The target is the bacterial UPF0102 protein SAMN06297421_101632.

Target sequence: MKWTYETGLLGEEIAAQWLEDHYGMRLLESRYKTKAGEIDLIMLDKDTVVFVEVKTRMTSLPGTGIAAVNQQKQRRIARAATLYLMRMEWLGKAVRFDVMEVHPDDMLYIPNAFQPGGMFYR

Starting antibody Fv, numbered sequentially along each chain: VH: QVQLVQSGAEVKKPGASVKVSCKASGYNITYRRMNWMRQAPGQGLEWMGWILAIFGSTKYADKFQGRVTFTLDTSISTAYMELSRLRSDDTAVYYCARYFFLEYYFDYWGQGTLVTVSS VL: DVVMTQSPLSLPVTLGQPASISCRSSQSLDDPYGLKLLHWYLQKPGQSPQLLIYKVSNRASGVPDRFSGSGSGTDFTLKISRVEAEDVGVYYCMQAHQTPYTFGQGTKLEIK

Predicted starting complex, target first:
Amino acid sequence: MKWTYETGLLGEEIAAQWLEDHYGMRLLESRYKTKAGEIDLIMLDKDTVVFVEVKTRMTSLPGTGIAAVNQQKQRRIARAATLYLMRMEWLGKAVRFDVMEVHPDDMLYIPNAFQPGGMFYR
Amino acid sequence: QVQLVQSGAEVKKPGASVKVSCKASGYNITYRRMNWMRQAPGQGLEWMGWILAIFGSTKYADKFQGRVTFTLDTSISTAYMELSRLRSDDTAVYYCARYFFLEYYFDYWGQGTLVTVSS
Amino acid sequence: DVVMTQSPLSLPVTLGQPASISCRSSQSLDDPYGLKLLHWYLQKPGQSPQLLIYKVSNRASGVPDRFSGSGSGTDFTLKISRVEAEDVGVYYCMQAHQTPYTFGQGTKLEIK
Repeated sequence: MKWTYETGLLGEEIAAQWLEDHYGMRLLESRYKTKAGEIDLIMLDKDTVVFVEVKTRMTSLPGTGIAAVNQQKQRRIARAATLYLMRMEWLGKAVRFDVMEVHPDDMLYIPNAFQPGGMFYR
Repeated sequence: QVQLVQSGAEVKKPGASVKVSCKASGYNITYRRMNWMRQAPGQGLEWMGWILAIFGSTKYADKFQGRVTFTLDTSISTAYMELSRLRSDDTAVYYCARYFFLEYYFDYWGQGTLVTVSS
Repeated sequence: DVVMTQSPLSLPVTLGQPASISCRSSQSLDDPYGLKLLHWYLQKPGQSPQLLIYKVSNRASGVPDRFSGSGSGTDFTLKISRVEAEDVGVYYCMQAHQTPYTFGQGTKLEIK
């Protein structure tokens, strides 16, 4: 499969379609923005609300491109997730934080890539 | 400036096949589903299916399964729909349309290709 | 398959008057997580369809605010508060809840 560049929102759209095709997830919302942070994709995996960070890479990485999300970014994602869950009245729902790294020749999916502390241990 | 430009009108006899092309510009057709719809004269729209090159997948509406084939040539940014064993009730305008998966709608449509099937 | 039924199929309207188009699905399009994949397209004379309203009530870019959508379950409505000459064409509702994606029969709006 040959990767070519496109402008715009392509990485998030590829990631969402991949998660649906491979895991049967449904897209609930994309580009959820708050003053506290932003979430690229909000997906539903059966009964679990999945917050997905999408990273697009220009180069092929042979099996090692760990998609680290630094602690500050994790906190911002967690805050935005909390606001989403409060708005939907879903604070009791199972949640997960995933990372998808989109490469020209590969998809690197890391389920449960990080677990923000505090409020997500309930 | 996404554009979808389709091939010209076709006249076919029953039992023949037709292959309609849809040339995309302004984006890479590898990464988004290309859908096909048709509209018989004086009738509404009917979804025929989609093709998605990045994952090598197709979906055909059951009504057309076995008679329709979707293909892509990504080197010339062109999608194809081939419908075989044509009948007079296959007379329609055929449309390609790009699917915007994030919001689940068809965001760009080709201009349509009239296929007339008559004896 | 989800059958989409529109009414009326023909809608003559006096310029400046309101118009309303009903769309009914054969099964609920409700989702317990709030995802309602019911869209409206407009096909103007001699043109391809174009998106008008997505996910029940969201106007597509460039669509005037005289267009609004509403509904839930099996019953959905498109309203035009004041019909203008440029609004003529055929309106289709479409569900993207499940494949096959299905359209209503269309409502032809005309100026009388």

All structures and outcomes here are computed predictions, and none has been confirmed by experiment.

## Mutant 1: heavy 55

With F to V at heavy position 55, the predicted interface is far worse than that of the starting design, which remains the template for further changes. Heavy F55 rests against target Q17 and W18, whereas the valine mutant cannot be placed reliably on the target. A short, branched side chain probably cannot cover the surface that the ring does.

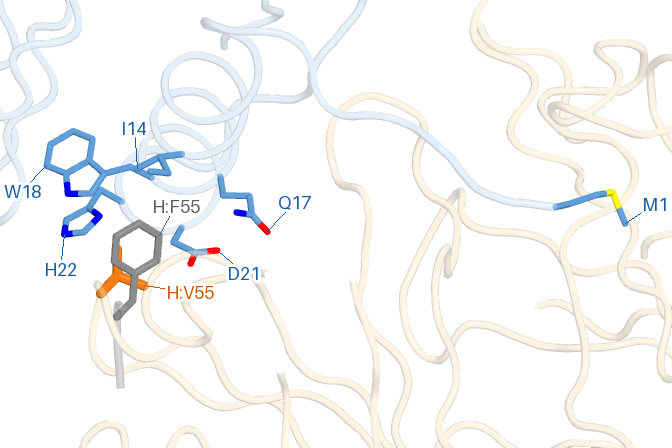
F to V at heavy 55 near target Q17 and W18, with the old side chain gray, the new one orange and target residues blue. Each close-up shows one of several predicted models, with close polar atoms joined by dashes; the description keeps to bonds found in a majority of the models.

## Mutant 2: light 34

G to L at light position 34 strengthens predicted binding, and this mutant becomes the template. Glycine makes no consistent contact, while leucine reaches target M88. Pairing these two nonpolar side chains plausibly buries extra hydrophobic surface.

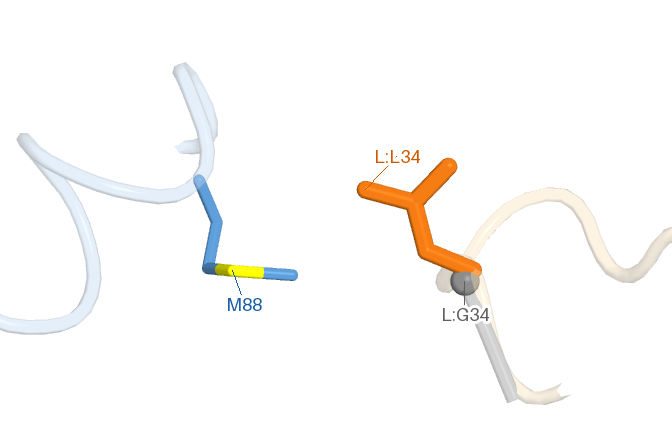
G to L at light 34 beside target M88.

## Mutant 3: heavy 32 and 55

If R to Y at heavy position 32 and F to I at heavy position 55 are tested together, they are expected to come out far behind the template, which stays. Heavy R32 forms a salt bridge with target E13, and heavy F55 lies against target I14, Q17, W18 and H22. The mutant has no dependable binding geometry. Mutant 1 casts suspicion on the missing ring, but the two substitutions are not separated here.

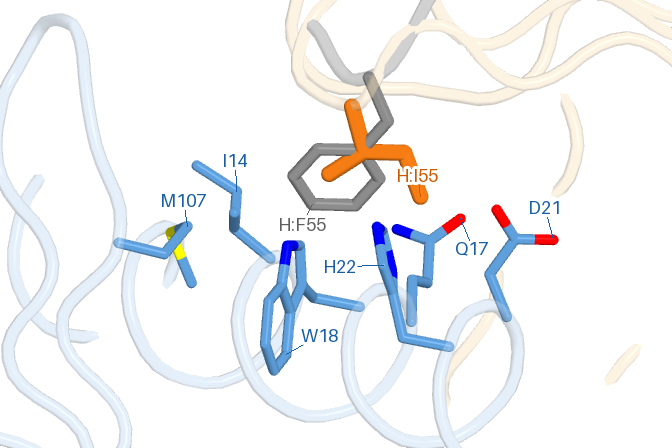
F to I at heavy 55 among target I14, Q17, W18 and H22.

## Mutant 4: heavy 32 and 101

Given R to Y at heavy position 32 and F to L at heavy position 101, binding is expected to improve greatly, and both enter the template. Heavy Y32 gives up the salt bridge but still touches target E13 and adds target L10. Heavy L101 no longer packs against target E13, yet keeps its backbone hydrogen bond there and its contacts with target A16, Q17 and E20.

Nearby, heavy F100 gains target L9, while heavy L102 leaves target L27 and gains a backbone hydrogen bond to target E13. The loops may fit the target helix better, though neither substitution can be credited alone. Since heavy Y32 is acceptable here, isoleucine looks the likelier problem in mutant 3.

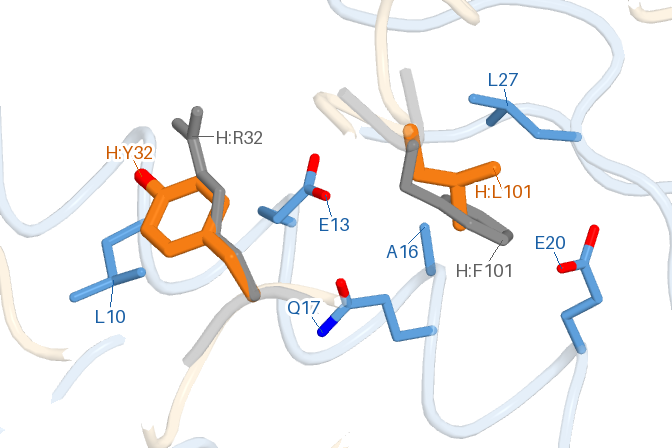
R to Y at heavy 32 and F to L at heavy 101, with target L10, E13, A16, Q17 and E20.

## Mutant 5: heavy 100

For F to Y at heavy position 100, the modelled interface is worse than the template's, so phenylalanine stays. Tyrosine holds on to target E13 but loses target L9, while heavy L102 picks up target S30. The added hydroxyl may be awkward beside a nonpolar leucine.

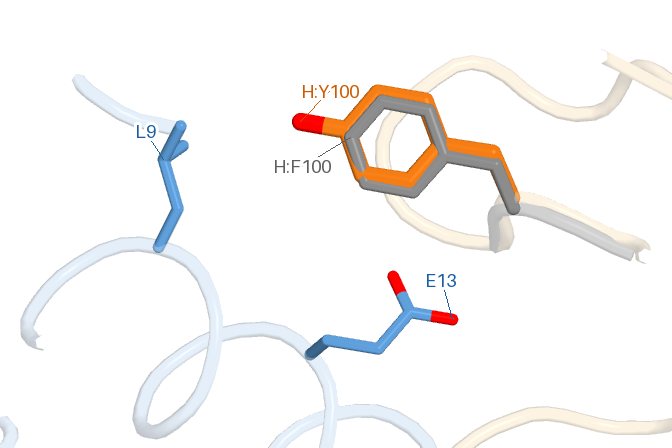
F to Y at heavy 100 beside target L9 and E13.

## Mutant 6: heavy 32 and 104

Y to L at heavy position 32 with Y to E at heavy position 104 greatly weakens predicted binding, and neither is kept. Heavy L32 retains target E13 but misses target L10. Heavy Y104 packs against target L27 and hydrogen-bonds to its backbone, whereas glutamate only grazes it. Heavy L102 regains target L27, and heavy F100 loses target L9. Either ring may supply coverage that its replacement lacks.

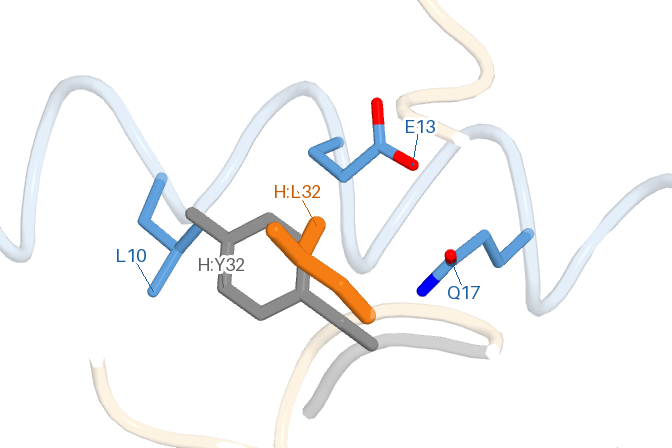
Y to L at heavy 32 near target L10, E13 and Q17.

## Mutant 7: heavy 33

R to H at heavy position 33 is predicted to finish far behind the template and is dropped. Arginine forms salt bridges with target E20 and D21; with histidine, the antibody's placement becomes uncertain. Histidine is shorter and mostly uncharged at neutral pH, so it probably cannot engage this acidic pair.

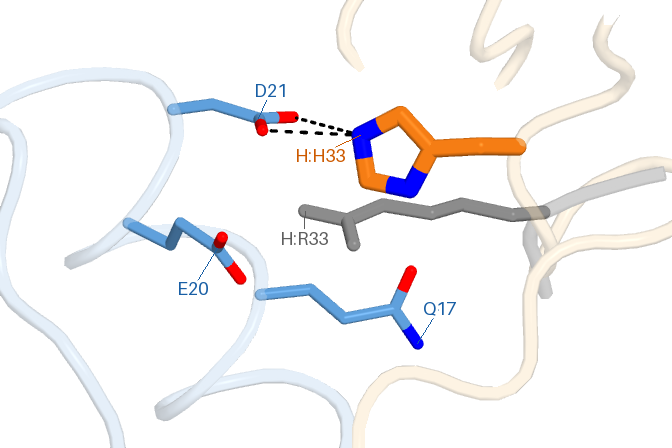
R to H at heavy 33 near target E20 and D21.

## Mutant 8: heavy 33 and 100

Given R to N at heavy position 33 and F to K at heavy position 100, expected binding is greatly diminished, and the template stands. No reliable complex emerges. Neutral asparagine cannot reproduce the salt bridges to target E20 and D21, and lysine lacks the ring that meets target L9 and E13. Both positions are sensitive on their own, so either substitution could be responsible.

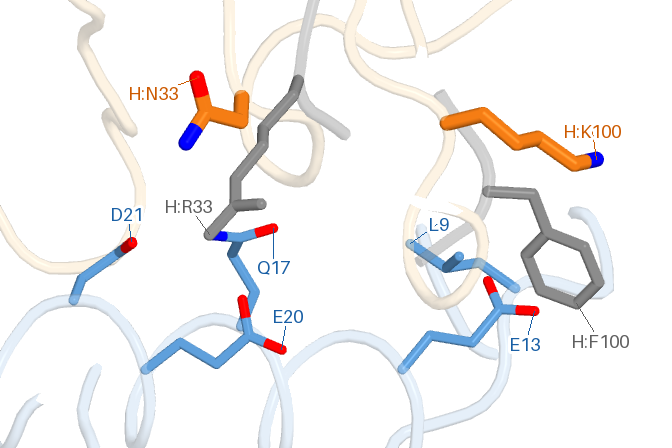
R to N at heavy 33 and F to K at heavy 100, with target L9, E13, E20 and D21.

## Mutant 9: heavy 54

With I to L at heavy position 54, the computed interface is far worse than the template's, and leucine is set aside. Both isomers touch target I14, but heavy S57 loses its hydrogen bond to target D21. Different branching may shift the loop, although the contacts hardly explain so large a drop.

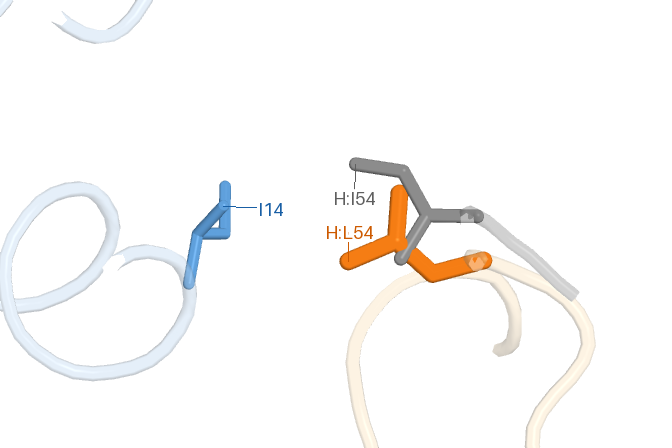
I to L at heavy 54 beside target I14.

## Mutant 10: heavy 54 and light 33

I to R at heavy position 54 with Y to F at light position 33 strengthens predicted binding, and both join the template. Arginine preserves the packing against target I14 and adds hydrogen bonds to the backbone of target H103, P104 and D106. Its long stem and polar tip seem suited to this double role.

Light F33 stays against target L28, L44 and W90, but gives up packing with target K93 and hydrogen bonds to target D47 and K93. Heavy F100 also loses target L9. The new backbone bonds may outweigh these losses, but neither substitution is tested alone.

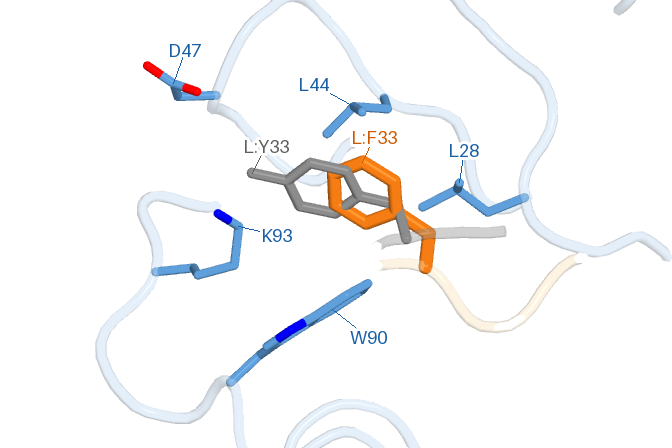
Y to F at light 33 among target L28, L44, D47, W90 and K93.

## Mutant 11: heavy 54 and 100

Tested together, R to K at heavy position 54 and F to R at heavy position 100 are expected to trail the template by a wide margin, so neither is retained. Lysine still touches target I14 but, of the backbone partners, keeps only target P104. Heavy R100 replaces packing against target E13 with a salt bridge. Positive charge alone apparently does not make up for the lost hydrogen bonds, the lost ring, or both.

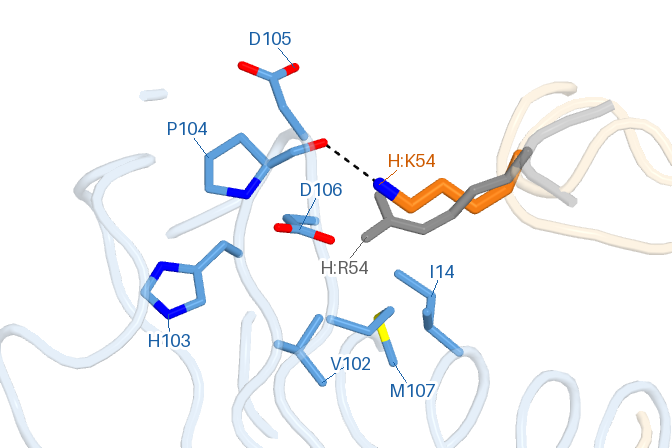
R to K at heavy 54 near target I14, H103, P104 and D106.

## Mutant 12: heavy 54 and 55

Given R to I at heavy position 54 and F to M at heavy position 55, modelled binding is sharply diminished, leaving the template unchanged. Isoleucine keeps target I14 but forfeits the backbone bonds. Heavy F55 spans target I14, Q17, W18, H22 and M107, whereas methionine meets only target W18 and D21. Both losses may matter, and a renewed contact between heavy L102 and target L27 does not appear to compensate.

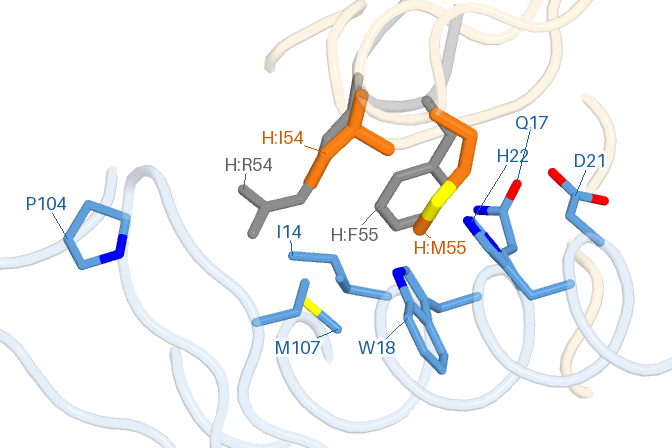
R to I at heavy 54 and F to M at heavy 55, with target I14, W18, D21, H22 and P104.

## Mutant 13: heavy 31

For Y to K at heavy position 31, the predicted interface is far worse than the template's, so tyrosine stays. Both residues pack against target L10 and I14 and make a backbone hydrogen bond to target Q17, so the contacts leave the result unexplained. A charge beside these nonpolar residues may be costly.

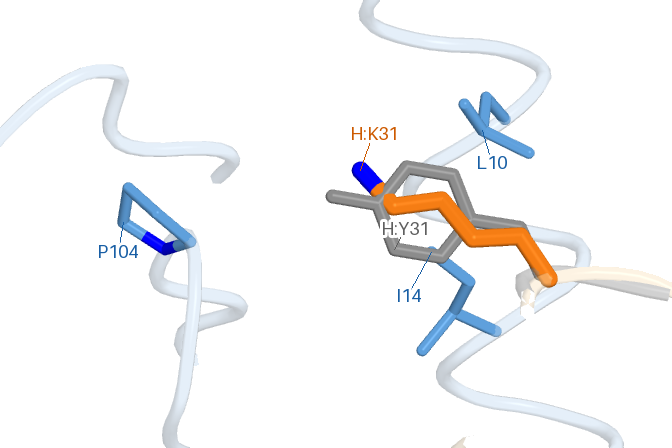
Y to K at heavy 31 near target L10, I14 and P104.

## Mutant 14: heavy 31 and 32

Y to V at heavy position 31 with Y to K at heavy position 32 greatly weakens computed binding, and neither is adopted. Valine keeps the same partners as heavy Y31. Heavy K32 forms a salt bridge with target E13 but loses target L10. Heavy L101 now packs against target E13, while heavy L102 loses its backbone hydrogen bond there. As in mutant 11, an added salt bridge does not rescue the pair.

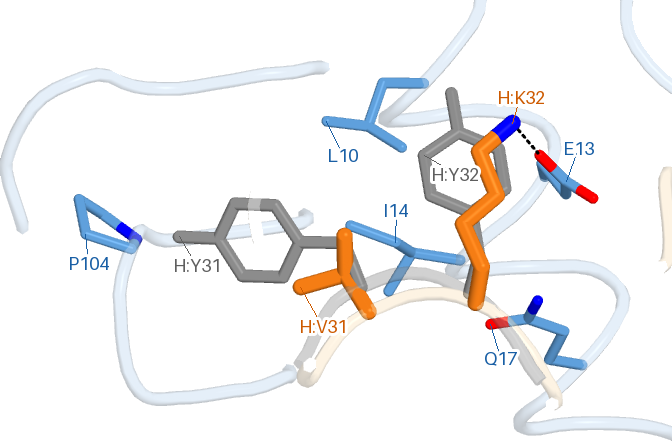
Y to V at heavy 31 and Y to K at heavy 32, with target L10, E13, I14 and Q17.

## The resulting design

Mutant 10 is the best overall, with predicted binding far better than at the start. It carries R to Y at heavy 32, I to R at heavy 54, F to L at heavy 101, Y to F at light 33 and G to L at light 34.

Final sequence: VH: QVQLVQSGAEVKKPGASVKVSCKASGYNITYYRMNWMRQAPGQGLEWMGWILARFGSTKYADKFQGRVTFTLDTSISTAYMELSRLRSDDTAVYYCARYFLLEYYFDYWGQGTLVTVSS VL: DVVMTQSPLSLPVTLGQPASISCRSSQSLDDPFLLKLLHWYLQKPGQSPQLLIYKVSNRASGVPDRFSGSGSGTDFTLKISRVEAEDVGVYYCMQAHQTPYTFGQGTKLEIK

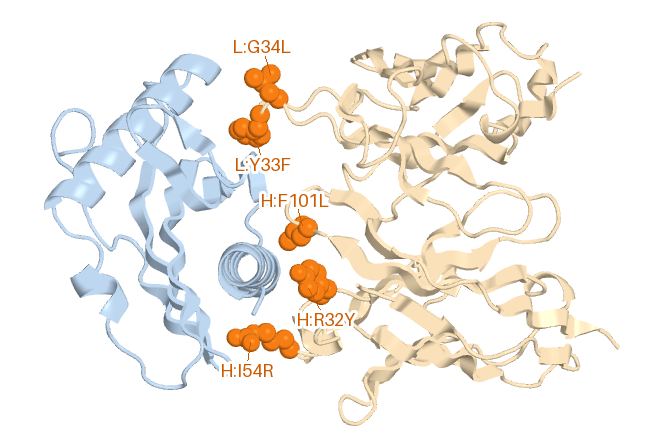
The final complex, with the target pale blue, the binder pale orange and side chains that differ from the start as orange spheres.

## What this target wants

Along the target helix from L9 to H22, the predictions favor aromatic side chains: tyrosine at heavy 31 and 32, and phenylalanine at heavy 55 and 100. Heavy L101 and L102 add packing and backbone hydrogen bonds there. Arginine is favored at heavy 33, facing target E20 and D21, and at heavy 54, reaching the backbone around target P104. Elsewhere, heavy Y104 holds target L27, light D31 pairs with target R26, light F33 covers target L28, L44 and W90, and light L34 meets target M88. Support for heavy Y32, R54, L101 and Y104 and light F33 comes only from paired substitutions, and heavy L102 and light D31 are never varied.

The predictions argue against removing the ring at heavy 55 or the arginine at heavy 33, placing lysine at heavy 31, or trading aromatic packing for a salt bridge to target E13. Even conservative choices, such as tyrosine at heavy 100 or leucine for isoleucine at heavy 54, are disfavored.